# Substitutions in a minibinder against a bacterial AMIN domain-containing protein

Target, a bacterial AMIN domain-containing protein: MMARFLGAALLCTLTLTGAQSAVAQSMEDEVKDMSWIGFQQFKEVSRVLVRTTEPVKYKVDTSKPNLVTLILENVNVPLKNNTRQLDTRFFDSPVRYIQPKVIEGPSPSVRIDIYLRRQVPFKEVQNDNVLSLDFQRQ

Starting binder, 66 residues: QSPADLIATLFAEDGKQYIEDASGNRAELDRPLTDILAEEVRIDDDELYLRSRDGRWISVPAARVQ

This is the structural model for those sequences.
């Protein structure tokens, strides 16, 4: 009959399980995911756009001629085949192709190289989880 | 400079690439479109039709997705 009092330790375990689960999920800072990358041809603009799980910090590098590099900070690409080149040469556009690449590290980045036929002005817009660069076609 | 006149979307999602017209009809791409010169895209009966600059329709084989 005395061995039946050893069950008291189980009650403390149950209360900790629920609290740990809630706190762990709400307090962690997570790497965002790029789930979609694309190119849209409009009559007057060519748009390069990405969708991420949350809004992201980014940089745009225009230091090289006929190349615009978009860098997404703290972003990964879960499906590696989404990093294949998008060939836009079919379109009458200054954009020739788009090459995503994951830059490995403790905080991964996504580098998106946008190769141009010629240098054209562009605008940057981030709305919610969509970041776009709108290139003038002329 | 209104973006209202969407012609087509070329995109990657779920590890695959697609071409999509303004109405949202899509075809999976298993090769680049670079050998076809066209300014608009149409999808009909699981086939992708491209309009060449000289006004003809060109049928482009689309990868079967189902």
């Amino acid at each position: 009959m005395m061995a039946r009092f050893l069950g008291a330790a189980l009650l403390c375990t149950l209360t900790l399980t629920g609290a740990q689960s809630a706190v762990a999920q709400s307090m962690e800072d997570e790497v965002k995911d790029m789930s979609w990358i694309g190119f849209q041809q409009f009559k007057e603009v060519s748009r390069v756009l990405v969708r991420t799980t949350e809004p992201v910090k980014y940089k745009v590098d225009t230091s090289k001629p006929n190349l615009v590099t978009l860098i997404l900070e703290n972003v990964n690409v879960p499906l590696k085949n989404n990093t294949r080149q998008l060939d836009t040469r079919f379109f009458d556009s200054p954009v020739r192709y788009i090459q995503p690449k994951v830059i490995e590290g403790p905080s991964p980045s996504v580098r998106i190289d946008i190769y141009l036929r010629r240098q054209v002005p562009f605008k940057e817009v981030q709305n919610d989880n969509v970041l776009s660069l709108d290139f003038q076609r002329q | 400079q209104s973006p209202a006149d969407l012609i087509a979307t070329l995109f990657a999602e779920d590890g695959k690439q697609y071409i999509e017209d303004a109405s949202g009809n899509r075809a999976e791409l298993d090769r680049p479109l670079t050998d076809i010169l066209a300014e608009e895209v149409r999808i009909d009966d699981d086939e992708l039709y491209l309009r060449s600059r000289d006004g003809r329709w060109i049928s482009v084989p689309a990868a079967r997705v189902q």

The site had two main parts. Target strand residues I37, F39 and Q41 made backbone hydrogen bonds with the binder's first strand, and a target loop presented L86, F90 and F91 to several binder side chains. All structures and effects on binding were computed, not measured. Each variant was made from, and compared with, the best design so far, called the template.

## A8→H

Binder A8, in the first strand, paired with the backbone of target Q41 and lay against target F91. On this prediction, A8→H would make binding much weaker. H8 kept the pairing but met target F42 instead of F91, and the binder shifted, losing target K43. The ring was probably too bulky for the original position.

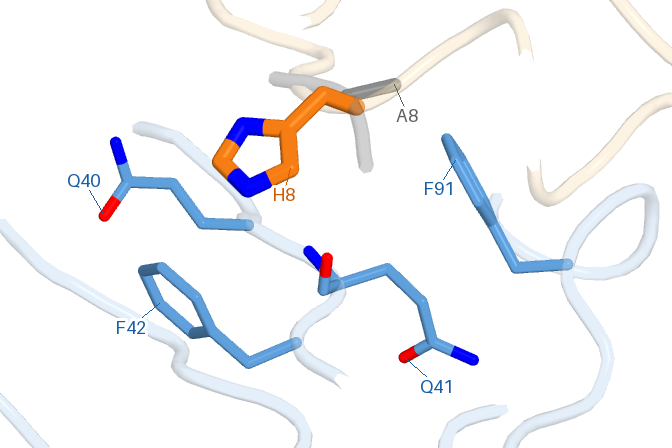
A8→H beside target Q40, Q41, F42 and F91, with the old side chain gray, the new one orange and the target's residues blue. Here and below, any dashes link polar atoms that lie close in one sampled model; the text follows the consensus of the predictions, so the two can differ.

## P3→R

Binder P3, in the N-terminal loop, had no consistent target contact. Against the template, P3→R was predicted to bind more strongly, and the variant became the new template. R3 found no lasting partner either, so its contacts did not explain the gain.

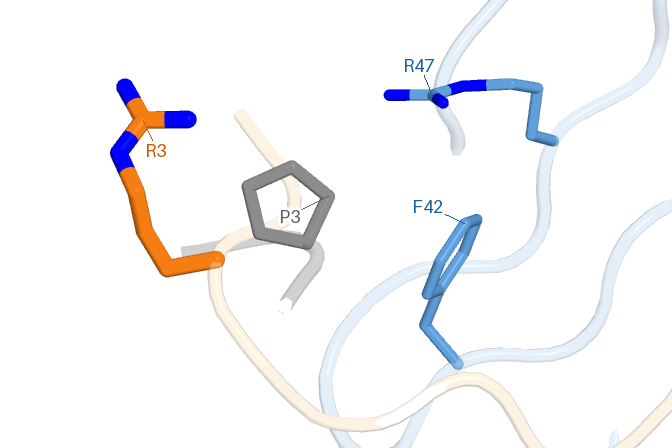
P3→R with target F42 and R47.

## Q1→H, D5→N and L33→Q

In the binder's loops, Q1 grazed target V45 and R47, D5 lay against target K43 and bonded to its backbone, and L33 touched target F90. Together, these substitutions were predicted to be highly detrimental to binding. The variant could not be placed reliably on the target, and no single substitution could be blamed.

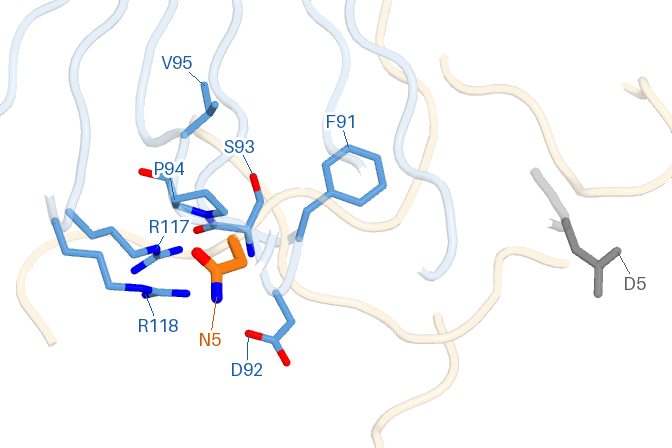
D5→N, with the variant laid onto the template's pose, near target F91, D92, P94 and R117.

## A8→G

This substitution removed the binder methyl group that rested on target F91. The modelled result was much weaker binding. G8 only brushed target W36, while binder I7 took up contact with target F91. Lost packing and a more flexible backbone may have let the strand slip in this template.

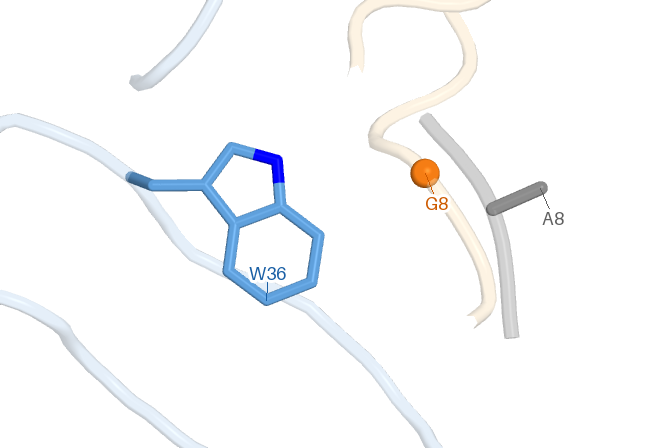
A8→G, with the old binder laid onto the new pose, near target W36.

## L6→E

Binder L6, just before the first strand, lay against target Q40 and F42. Relative to the template, predicted binding was weaker. E6 retained only the contact with target F42, an aromatic surface that a charged carboxylate probably suited less well than leucine did.

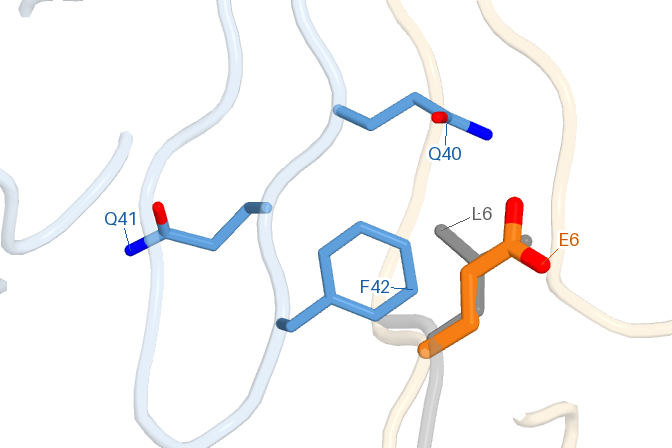
L6→E with target Q40, Q41 and F42.

## I19→L, T34→P and A38→V

All three binder residues faced target F90: I19 touched it from the second strand, loop residue T34 skimmed it, and loop residue A38 both packed against it and bonded to its backbone. Applied to this binder, the set was predicted to be beneficial, and it joined R3 in the template.

L19, P34 and V38 all packed against target F90, and V38 also reached target F91. Binder G15 gained a hydrogen bond to target R84, binder D35 met target R89, and binder E39 formed a salt bridge with target R137. Fuller nonpolar cover of the two rings plausibly helped, though no substitution was isolated.

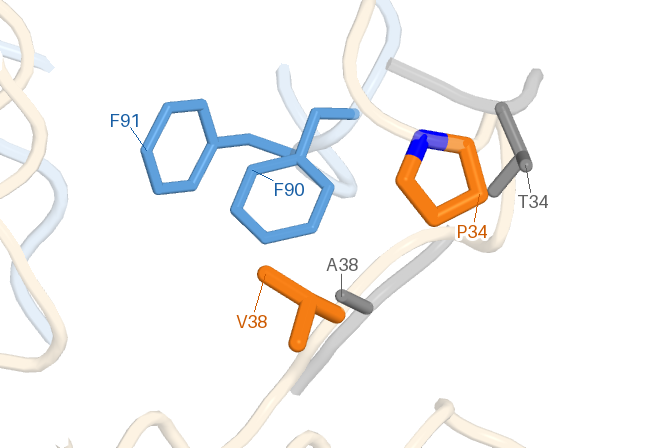
A38→V and T34→P with target F90 and F91.

## L10→F

Binder L10 paired with the backbone of target F39 and touched target L86 and F91. On this prediction, L10→F would leave binding about the same. F10 added target D87, T88 and F90, but binder P34 and I36 lost target F90, and binder V38 lost target F91. The ring apparently traded one set of contacts for another, and the template kept L10.

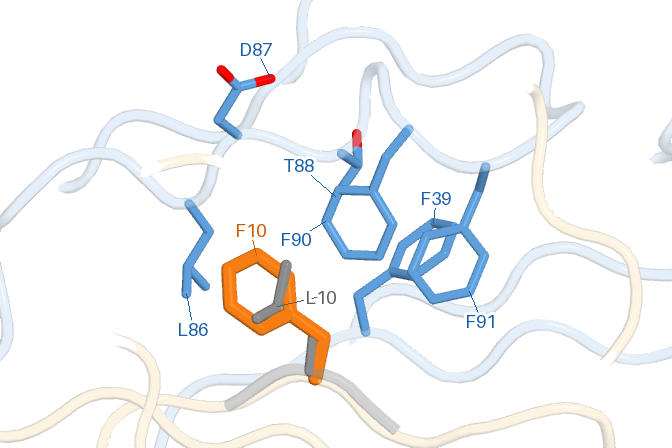
L10→F with target F39, L86, D87, T88, F90 and F91.

## L10→F, A12→S and L37→K

Binder L10 touched target L86 and F91. Binder A12 paired with target I37 and touched N82, while binder L37 bonded to the backbone of target F90 and touched D92. Variant and template were computed to be roughly equivalent. F10 again spread across the target loop, and S12 and K37 kept the old contacts, although K37 brought a positive charge near target R117.

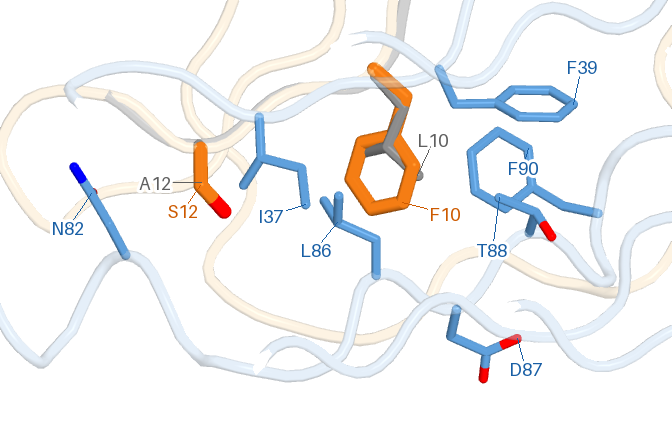
L10→F and A12→S with target I37, F39, N82, L86 and F90.

## A8→G, L10→F and D30→L

Binder A8 and L10 both touched target F91, whereas loop residue D30 had no regular partner. The combination was predicted to be neutral for binding. G8 stayed paired with target Q41, F10 lay along the target loop, and L30 made no stable contact. The larger F10, or the template's newer substitutions, may have offset the glycine.

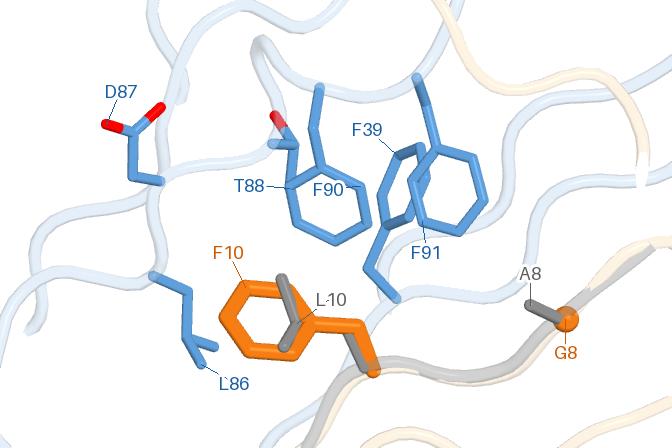
L10→F and A8→G with target F39, L86, F90 and F91.

## D5→N

Binder D5 made a backbone hydrogen bond with target K43. As modelled, D5→N would make binding much weaker. N5 lost that bond, and distant contacts with target R84, F90 and F91 also went. Asparagine can form the same backbone bond, so the loss of negative charge near the lysine was a possible cause, although no salt bridge had been seen there.

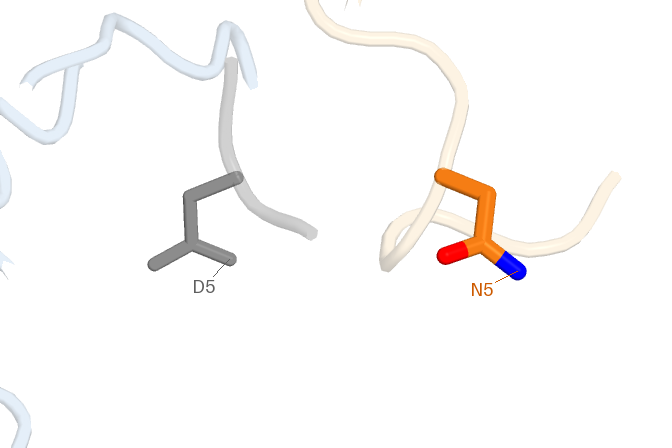
D5→N, with the old binder laid onto the new pose and no target residue close enough to draw.

## A12→S

Binder A12, late in the first strand, paired with target I37 and rested on target N82. Compared with the template, A12→S was predicted to bind far more weakly, and no reliable bound arrangement emerged. A hydroxyl may have been awkward in this spot, but the cost depended on context, since serine had been tolerated alongside L10→F and L37→K.

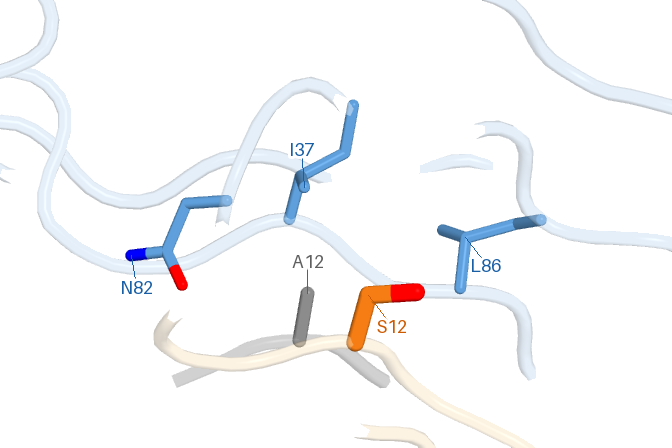
A12→S, with the variant laid onto the template's pose, near target I37, N82 and L86.

## L6→E, revisited

In the current template, binder L6 still lay against target Q40 and F42. Here L6→E was predicted to be strongly detrimental. E6 held no persistent target contact, again suggesting that a charge was a poor replacement for nonpolar packing.

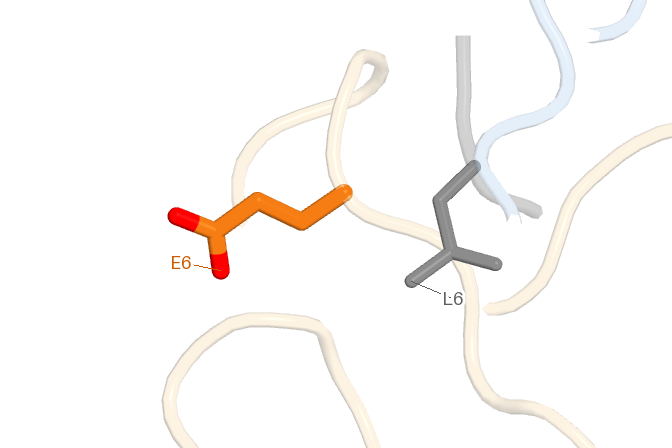
L6→E, with the old binder laid onto the new pose and no target residue close enough to draw.

## G15→N, Q17→L and V38→A

The backbone of binder G15 bonded to target N82 and R84. Binder Q17 touched target R84 and L86 and bonded to the backbone of Q85, and binder V38 covered target F90 and F91. On this prediction, the substitutions would make binding much weaker. Without a dependable pose, the cause stayed open: possibly a strained turn, the loss of glutamine's hydrogen bond or thinner packing.

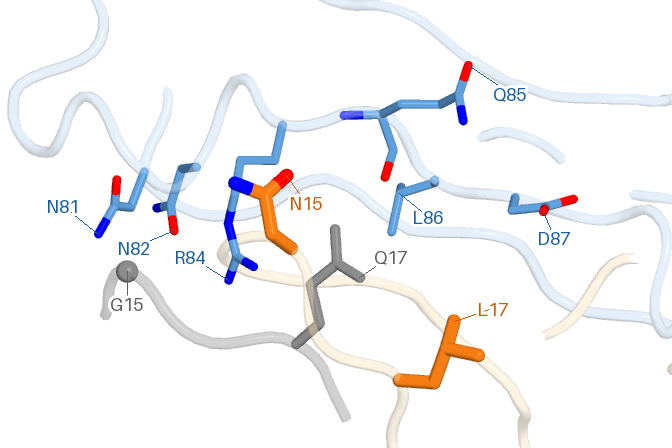
G15→N and Q17→L, with the variant laid onto the template's pose, near target N82, R84, Q85 and L86.

## D14→E

Binder loop residue D14 made only glancing contact with target L79 and N82. In predicted binding, D14→E and the template were about equivalent. E14 also brushed target S35, but one extra methylene with the same charge probably mattered little at the interface's edge.

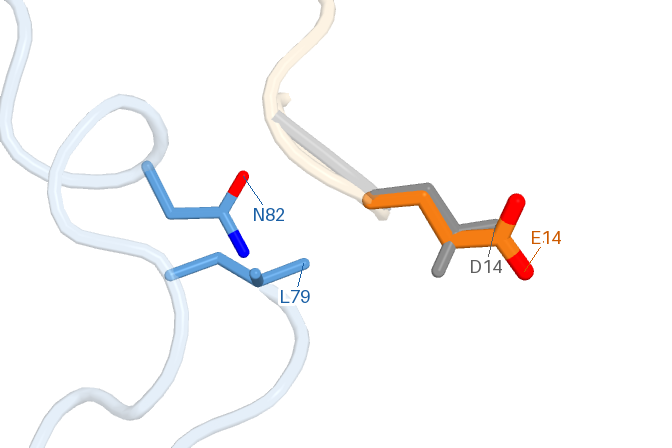
D14→E with target L79 and N82.

## A12→S, P34→T and L37→K

Binder A12 touched target N82, binder P34 touched target F90, and binder L37 engaged target F90 and D92. Applied together, the substitutions were predicted to be very harmful to binding. S12 stayed paired with target I37 but lost N82, T34 and K37 only skimmed the target loop, and binder T9 lost target W36 and Q40. Both parts of the interface seemed to loosen, though A12→S alone had already been costly.

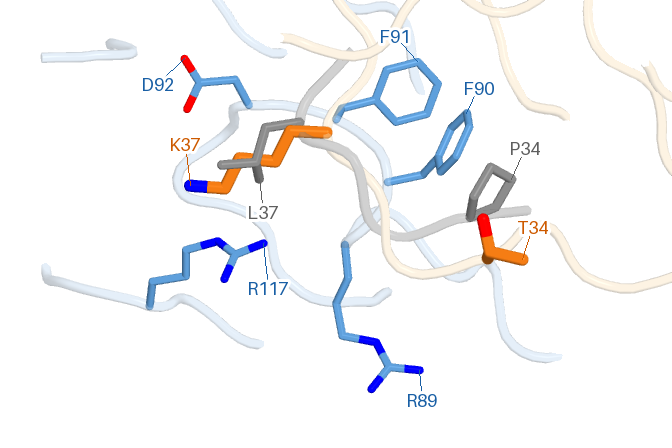
L37→K and P34→T with target R89, F90, F91, D92 and R117.

## S2→E, E13→R and L33→P

Binder S2 grazed target F42, binder E13 lay on target W36, and binder L33 touched target F90. By this calculation, the variant would bind much more weakly. E2 and P33 kept the old contacts, but R13 left target W36 and just reached N81, while binder A12 lost its pairing with target I37. That end of the strand apparently peeled away, although E13→R was not tested alone.

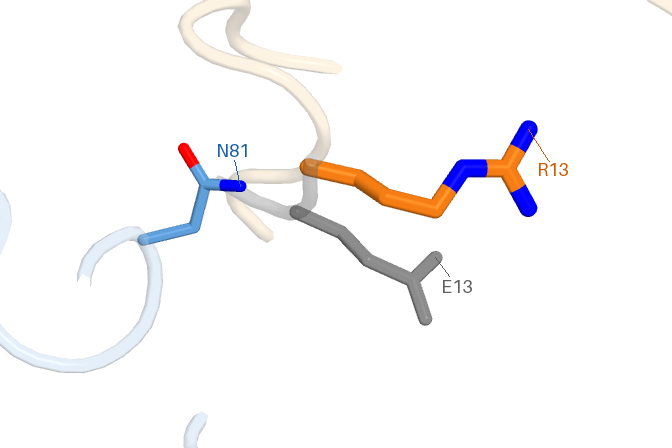
E13→R, with the old binder laid onto the new pose, near target N81.

## L6→I

Binder L6, which contacted target Q40 and F42, was replaced by its isomer. Against the template, predicted binding was about equal. I6 touched only target F42, as E6 had in the first L6→E variant, so nonpolar character probably mattered more than reaching target Q40.

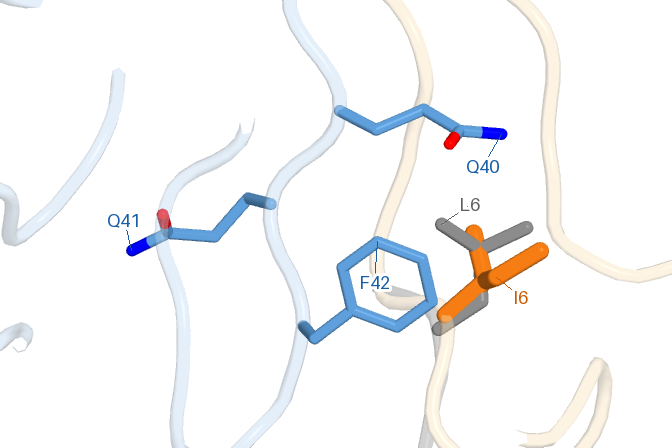
L6→I with target Q40, Q41 and F42.

## D14→N, P34→S and V38→A

Binder D14 lightly touched target L79 and N82, while binder P34 and V38 flanked target F90. This set was predicted to be strongly detrimental to binding. N14 stayed peripheral, S34 made a backbone hydrogen bond to target D87, and A38 scarcely reached target F90, which binder L19 and I36 also lost. The changes at 34 and 38 probably opened the nonpolar cluster, but their effects were not separated from that of D14→N.

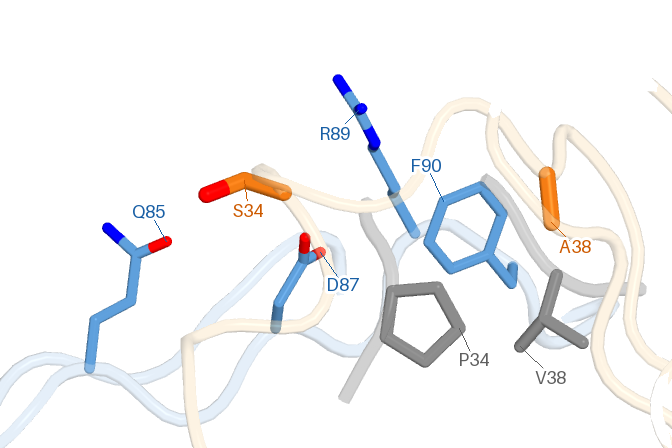
V38→A and P34→S, with the old binder laid onto the new pose, near target Q85, D87, R89 and F90.

## The resulting design

The best design carried P3→R, I19→L, T34→P and A38→V. It was predicted to bind far better than the starting binder, and its interface was modelled with confidence.

Final sequence: QSRADLIATLFAEDGKQYLEDASGNRAELDRPLPDILVEEVRIDDDELYLRSRDGRWISVPAARVQ

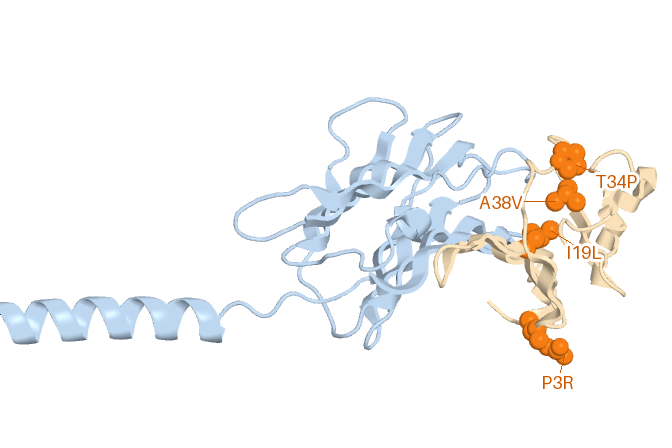
The whole final complex, with the target pale blue, the binder pale orange and side chains that differ from the start as orange spheres.

## What the predictions favored

The predictions favored a binder strand, residues 7–13, paired with target I37, F39 and Q41. It fared best with alanine at 8 and 12 and leucine or phenylalanine at 10, preceded by aspartate at 5 and leucine or isoleucine at 6. They also favored a nonpolar enclosure for target F90, built from binder L19, L33, P34, I36, V38, V41 and L50. Binder R3 helped for reasons its contacts did not show. Binder E13, G15 and Q17 contacted target W36 and the stretch from N82 to L86, but were changed only in combinations.

On the binder, the predictions argued against histidine at 8, asparagine at 5 and glutamate at 6, and, less directly, against thinning the packing at 34 and 38. Glycine at 8 and serine at 12 were each very costly alone, and were tolerated only in variants that also carried F10.